The surface this nanobody covers is a patchwork of helices, strands and loops, where histidines lie alongside aromatic and aliphatic side chains. It belongs to a DinB family protein from Bacteroidota. All the structures and outcomes described here come from modelling, and none has been measured in an experiment.

Target sequence: MGIKQSFLTEFEKEIASTKKLIACIPNDKWDWKPHEKSMSLGELAKHITELTSWTANITEKDKLNFHTDYAPLTATTAAELLDLLDQYQALCKNALENFDDNRWMENWALTAGDHVIANLPKVVANRFIVNNHIYHHRGQLSVYLRILDVPIPGMYGPSADESKKSL

Starting nanobody sequence: QVQLQESGGGLVQAGGSLRLSCAASGYIPRNTQMGWYRQAPGKEREFVAAITWDGKTDYADSVKGRFTISRDNAKNTVYLQMNSLKPEDTAVYYCAALDLDEYHFRYWGQGTQVTVSS

Structure prediction before any mutation:
Amino acid sequence: MGIKQSFLTEFEKEIASTKKLIACIPNDKWDWKPHEKSMSLGELAKHITELTSWTANITEKDKLNFHTDYAPLTATTAAELLDLLDQYQALCKNALENFDDNRWMENWALTAGDHVIANLPKVVANRFIVNNHIYHHRGQLSVYLRILDVPIPGMYGPSADESKKSL
Amino acid sequence: QVQLQESGGGLVQAGGSLRLSCAASGYIPRNTQMGWYRQAPGKEREFVAAITWDGKTDYADSVKGRFTISRDNAKNTVYLQMNSLKPEDTAVYYCAALDLDEYHFRYWGQGTQVTVSS
């Protein structure tokens, strides 16, 4: 199994899990924060959603510049984010399928104008900047929802809100 | 709670000038790039100008030579001087704080309307 097929398998499974959690967001709590230094529920959800699209940039481009290559999301509902995740799923699946596995060690840069935030091999960027970063924030999202008394789905096993089958 | 408050928008004739201000209430980490974005009706929000705490600046090509971003660290305030305004500069202008350590826009202001009449 090549690296792109491993990432594609991971992406399809993990975006399905991300969608299940995003679908749980109560829209009337969009601006709620657990702490003044934390992102709001809506900001966190938007950040998870926008990171999902970065796999396409990493595989198809050599740089993401926040000043020229980035349009911030203005979504105010979970339904809008789910629509975006569907679009990003199709975009990133196509990008990974067409990617040449020999290019994973080519550099990709994250910049803000002339400021270089990161300059990493594409394989490292897709692992750390995108996938691991999403999973980190998705863990935060599940805690946000728990604090708000929203039942949450299991990610890698059942949640406390899911009953075991008696068999 | 950190809040970004824009001011200085309004109606101005083409060729005129406006100065926008963005006052931050609360803590802004040193590794934050402050900037201005704008959104015209029916268009996506677009970059205008940015400044780091040490004074390094960047501008969209459409505003180079006409707009100047500056900051006053003592007042925790960022300014956008807009000269030679054109009708295509008409938009809502948003102040934003880009967290360079967490790779996301941490704060957005509510926006201030700039309208340039021909």

Residues are numbered sequentially along each chain, with no antibody numbering scheme. At the outset, the binder's CDR3 runs across the helical face and the adjoining strands and loops. Its Q33, F47 and D58 gather around the target's H67, while framework residues R45 and W108 rest on the target's P72. Each candidate is made from the working design, meaning the best so far, and compared with it.

The first candidate carries L100I, in CDR3, where the leucine lies against the target's H115 and I117. It is predicted to bind more weakly. Isoleucine reaches the same partners, so the contacts say little about why, though branching closer to the backbone may suit this loop less well. Elsewhere, the binder's Q1 loses a backbone hydrogen bond to the target's E36, and the binder's Y37 gains a bond to the backbone of the target's F66. Leucine stays.

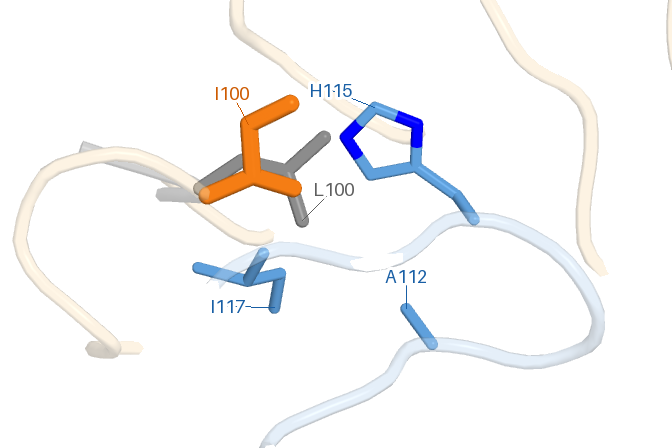
L100I beside the target's A112, H115 and I117, with the old side chain in gray, the new one in orange and target residues in blue. These views use one predicted model apiece and draw its polar contacts as dashes; the text goes by what most predictions agree on, which may be fewer bonds.

W53R replaces a CDR2 tryptophan that has no lasting contact with the target. The mutation is predicted to be advantageous and enters the working design. Arginine makes no lasting contact either, so any effect is presumably indirect. The binder's Y27 now leans on the target's K37 and its R106 on the target's M39, while hydrogen bonds from its Q1 to the target's E36 and from its Q33 to the target's A112 backbone disappear.

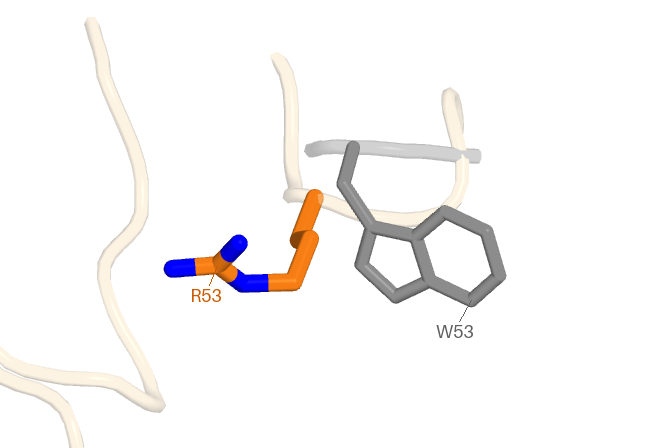
W53R, with no target residue near enough to be shown.

Y27V alters the CDR1 tyrosine that now leans on the target's K37. This candidate is predicted to bind more weakly. Valine loses that contact, and the binder's E102 loses a hydrogen bond to the target's H137, despite some new contacts elsewhere. An aromatic ring can lie along the hydrocarbon stem of a lysine, and valine is probably too short to do so. The tyrosine is kept.

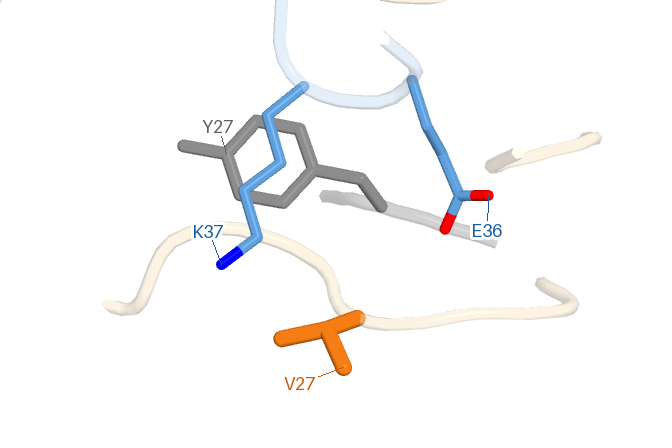
Y27V near the target's E36 and K37.

A50V+D58G+L100E spans CDR2 and CDR3. The binder's A50 only grazes the target's H67, D58 rests against that histidine and hydrogen-bonds to it, and L100 covers the target's H115 and I117. The combination is predicted to be very damaging and is dropped. V50 does settle against H67, but G58 loses its hold on the target, and the binder's Q33 no longer bonds to H67. E100 trades nonpolar packing for a hydrogen bond to H115. Lost bonds around H67 and a charge beside I117 are both plausible costs, and this candidate cannot separate them.

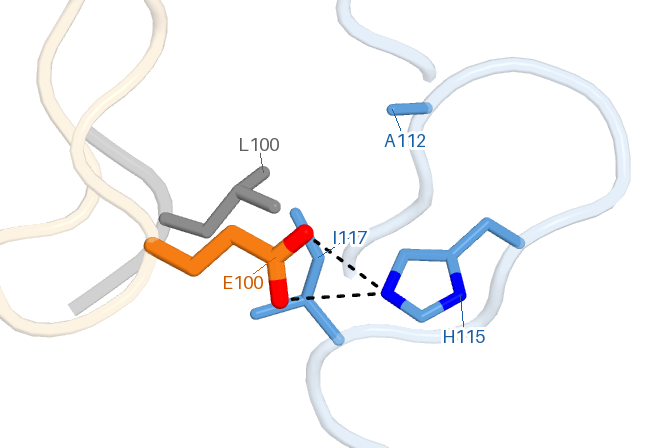
L100E with the target's A112, H115 and I117.

E102V+R106L+Y107D lies entirely in CDR3. The binder's E102 hydrogen-bonds to the target's H133 and H137 and, through its backbone, to H47. R106 bonds to the target's backbone at K37 and S38, lies on M39 and forms a salt bridge with E43, though it sits near the like-charged K33. Y107 just brushes E43. The candidate is predicted to bind much more weakly and is set aside. V102 scarcely reaches H133, L106 and D107 make no stable contact, and the binder's Y103 leaves the target's W54. Removing two sets of polar bonds at once is the likely cause.

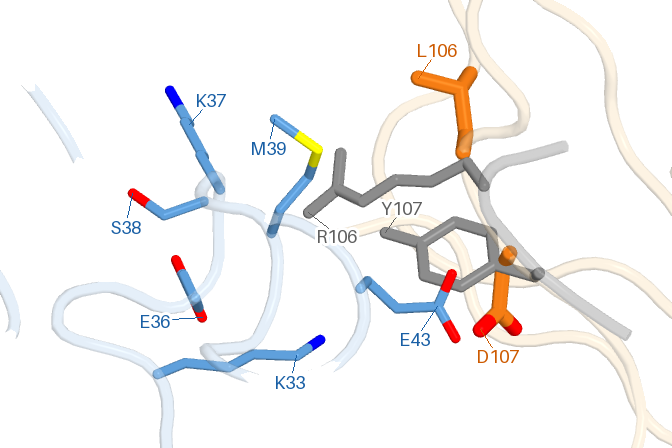
R106L and Y107D beside the target's K33, E36, K37, S38, M39 and E43.

In L98I+F105Y+Y107H, again within CDR3, the original L98 touches the target's F66, F105 nestles against F66 and Y70, and Y107 skims E43. These mutations together are predicted to be strongly damaging, and none is kept. The binder shifts on the target. I98 still meets F66, but Y105 and H107 have no firm partner, and the binder's E102 loses its bonds to the target's H47 and H137. The added hydroxyl at 105 may fit poorly among the aromatic rings, although the other mutations could contribute.

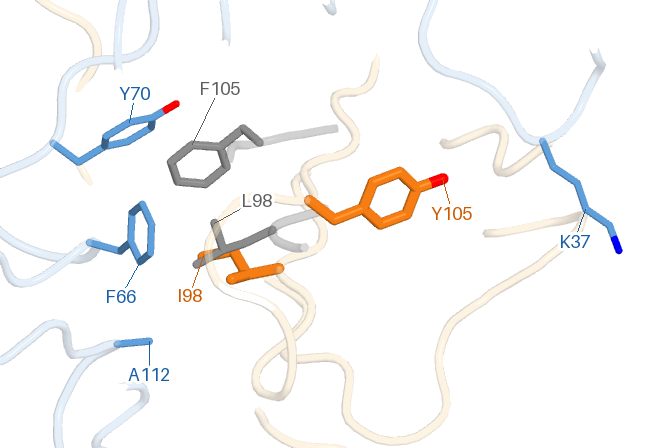
L98I and F105Y with the target's K37, F66, Y70 and A112.

R30K+D58E+E102D makes a charge-preserving swap in each CDR. The binder's R30 has no regular partner, D58 bonds to and rests on the target's H67, and E102 bonds to the target's H47, H133 and H137. The candidate is predicted to bind more tightly and becomes the working design. K30 remains free. The longer E58 gives up the bond to H67 but still lies against it, and it reaches the target's G113 and D114, bonding to the D114 backbone despite their like charges. The shorter D102 keeps the earlier bonds and adds a side-chain bond to H47. Better-matched lengths probably help, but no single mutation can be credited.

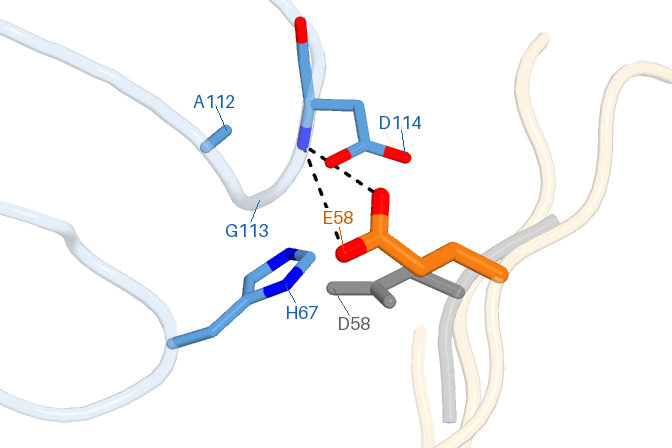
D58E among the target's H67, A112, G113 and D114.

Y27T returns to the CDR1 tyrosine resting on the target's K37. Weaker binding is predicted, and the tyrosine remains. Threonine loses the contact, and the binder's R106 comes close to the target's positively charged K33. Valine and threonine have similar shapes but different polarity, so their shared result points to lost reach or ring surface.

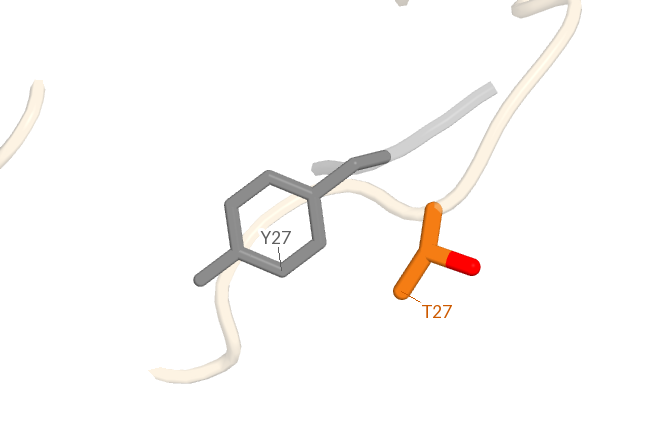
Y27T, with the old binder overlaid on the new pose and no target residue close enough to appear.

L98F enlarges the CDR3 leucine that touches the target's F66. It is predicted to be highly damaging and is not carried forward. Phenylalanine keeps F66 and also reaches the target's I117, but the binder's D102 loses its side-chain bond to the target's H47, and its E58 no longer packs against the target's D114. The ring may be too bulky to let the loop sit as before. Touching more of the target does not guarantee a better fit.

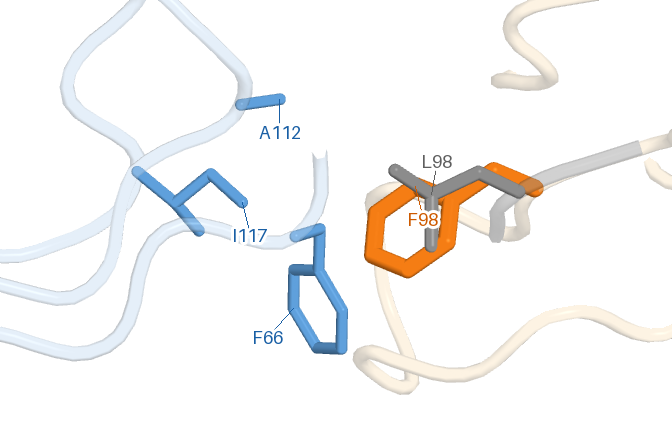
L98F next to the target's F66, A112 and I117.

D54E lengthens a CDR2 aspartate that makes no sustained contact with the target. The mutation is predicted to be tolerated, with essentially no change in binding. Glutamate finds no partner either, as might be expected of a similar side chain away from the interface. The working design keeps aspartate.

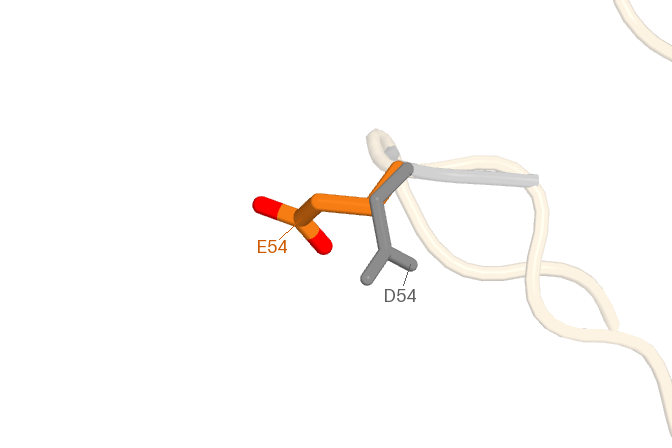
D54E, with no target residue within drawing distance.

Y103D+F105G+R106Y changes the middle and end of CDR3. The binder's Y103 sits among the target's W54, F66, L110, I117, I129 and H133. F105 lies against F66 and Y70, and R106 holds the stretch from K37 to M39. This candidate is predicted to bind far more weakly and is discarded. D103 and G105 make only glancing contacts, the binder moves, and Y106 ends up against F66 and Y70. The binder's D102 also loses its bonds to the target's H47 and H133. A charge in a largely hydrophobic pocket, a missing ring and a lost arginine could each contribute.

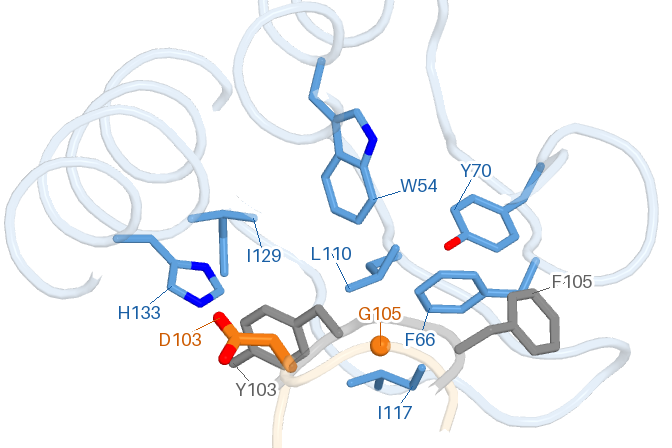
Y103D and F105G with the target's W54, F66, Y70, L110, I117, I129 and H133.

Y103F removes just the hydroxyl from the CDR3 tyrosine in that pocket. The candidate is predicted to bind about as tightly as the working design, which retains tyrosine. Phenylalanine touches all the same target residues, suggesting that the ring does the work and the hydroxyl adds little.

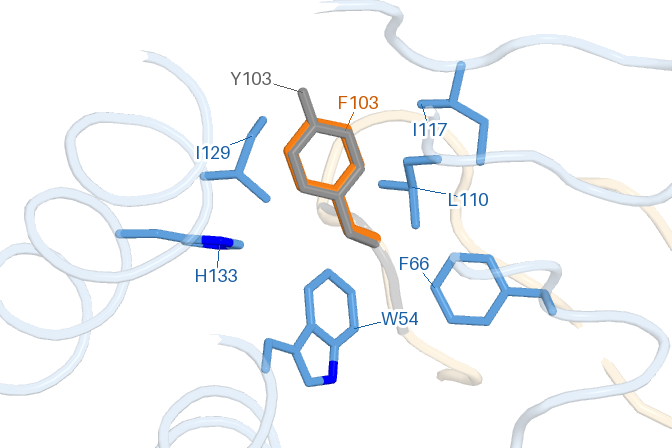
Y103F surrounded by the target's W54, F66, L110, I117, I129 and H133.

H104S+F105L+R106N shrinks consecutive CDR3 residues. The binder's H104 rests on the target's M39 and H47, F105 on F66 and Y70, and R106 on M39, with bonds to the K37 and S38 backbone. The set is predicted to be severely damaging and is left behind. S104 and N106 only skim the surface, and L105 keeps Y70 but loses F66. The binder's D102 loses its side-chain bond to the target's H47, and its Y103 slips off the target's W54. The smaller side chains probably leave the loop poorly supported.

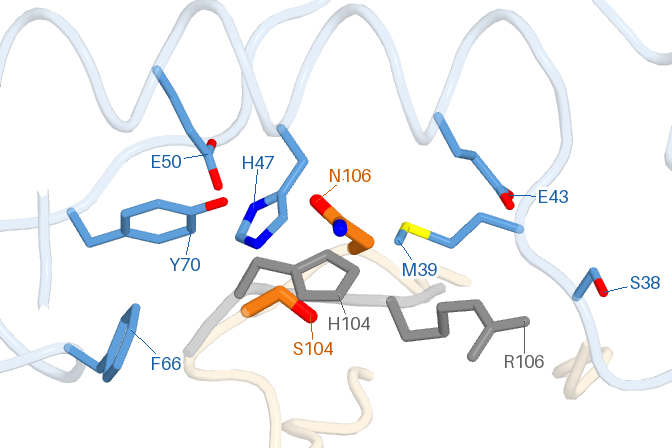
R106N and H104S near the target's S38, M39, E43, H47, E50, F66 and Y70.

R106H changes only the CDR3 arginine that spans the target's K37, S38 and M39. Binding is predicted to be much weaker, so arginine stays. Histidine makes no persistent contact, and the binder's E58, D102 and Y103 lose contacts with the target's D114, H47 and W54, respectively. This candidate isolates position 106. Arginine's length and hydrogen-bonding tip seem to anchor the loop, which also fits the results of the combinations that put leucine, tyrosine or asparagine here.

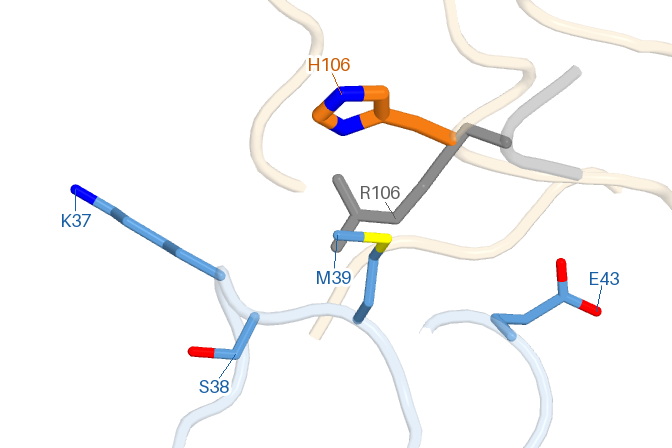
R106H beside the target's K37, S38, M39 and E43.

L98N puts a polar side chain of similar size in place of the CDR3 leucine against the target's F66. It is predicted to be very damaging and is not adopted. Asparagine loses F66 and the binder shifts, with its Y27 leaving the target's K37 and its L100 leaving the target's I117. Taken with the phenylalanine result and the combination containing isoleucine, this suggests that the position needs both nonpolar character and a particular shape.

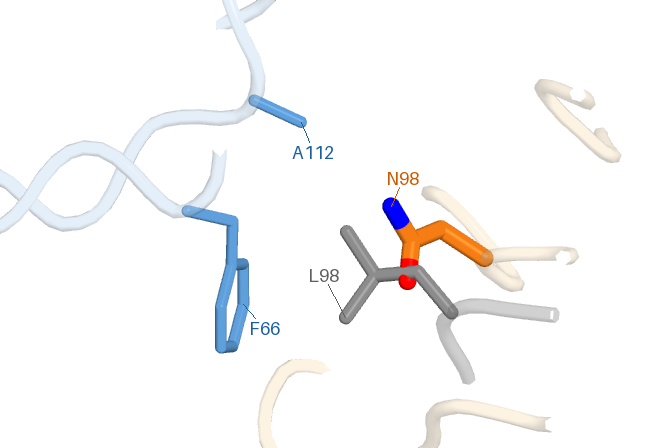
L98N with the target's F66 and A112.

Q33E turns the CDR1 glutamine that hydrogen-bonds to the target's H67 into an acid. The candidate is predicted to bind more tightly and takes over as the working design. Glutamate keeps the bond and also packs against H67, although the binder's E58 stops packing against the target's D114. A carboxylate is a strong hydrogen-bond acceptor and may be the better partner for this histidine, especially if the ring carries some positive charge.

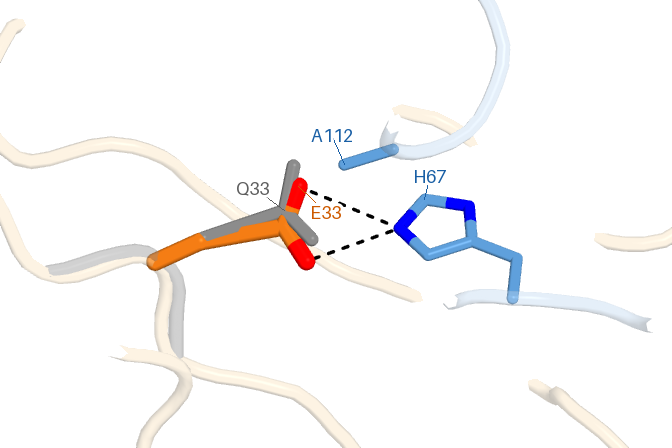
Q33E beside the target's H67 and A112.

The best design overall carries R30K+Q33E+W53R+D58E+E102D. It is predicted to bind far more tightly than the starting nanobody, and its interface is modelled with confidence.

Final nanobody sequence: QVQLQESGGGLVQAGGSLRLSCAASGYIPKNTEMGWYRQAPGKEREFVAAITRDGKTEYADSVKGRFTISRDNAKNTVYLQMNSLKPEDTAVYYCAALDLDDYHFRYWGQGTQVTVSS

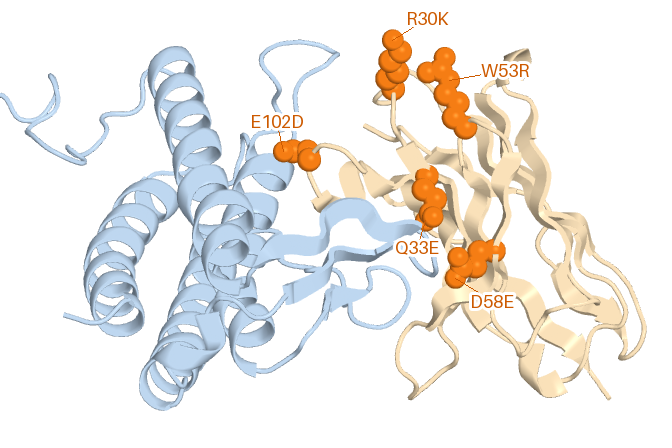
The whole final complex, with the target in pale blue, the binder in pale orange and side chains that differ from the start as orange spheres.

Against this target, the predictions favor a CDR3 that keeps a nonpolar core between polar anchors. Binder position 103 suits an aromatic ring, tyrosine or phenylalanine, in the pocket lined by the target's W54, F66, L110, I117, I129 and H133. Leucine is preferred at 98, against F66, and at 100, against H115 and I117. Arginine at 106 holds the target's K37 to M39 segment and can pair with E43, while tyrosine at 27 covers K37. The binder's H104 and F105 are worth keeping, though they were only changed in combinations. Its framework residues R45, F47 and W108 also contact the target but were never varied.

The predictions also favor acidic side chains facing the target's histidines. Glutamate at binder position 33 suits H67. Glutamate at 58, which reaches from H67 to D114, and aspartate at 102, among H47, H133 and H137, have support only as part of a group. Arginine at 53 is favored for reasons the contacts leave unclear. The models argue against short side chains at 27, added bulk or polarity at 98, replacing the arginine at 106, and combinations that strip rings from CDR3 or put charges on the target's hydrophobic patch.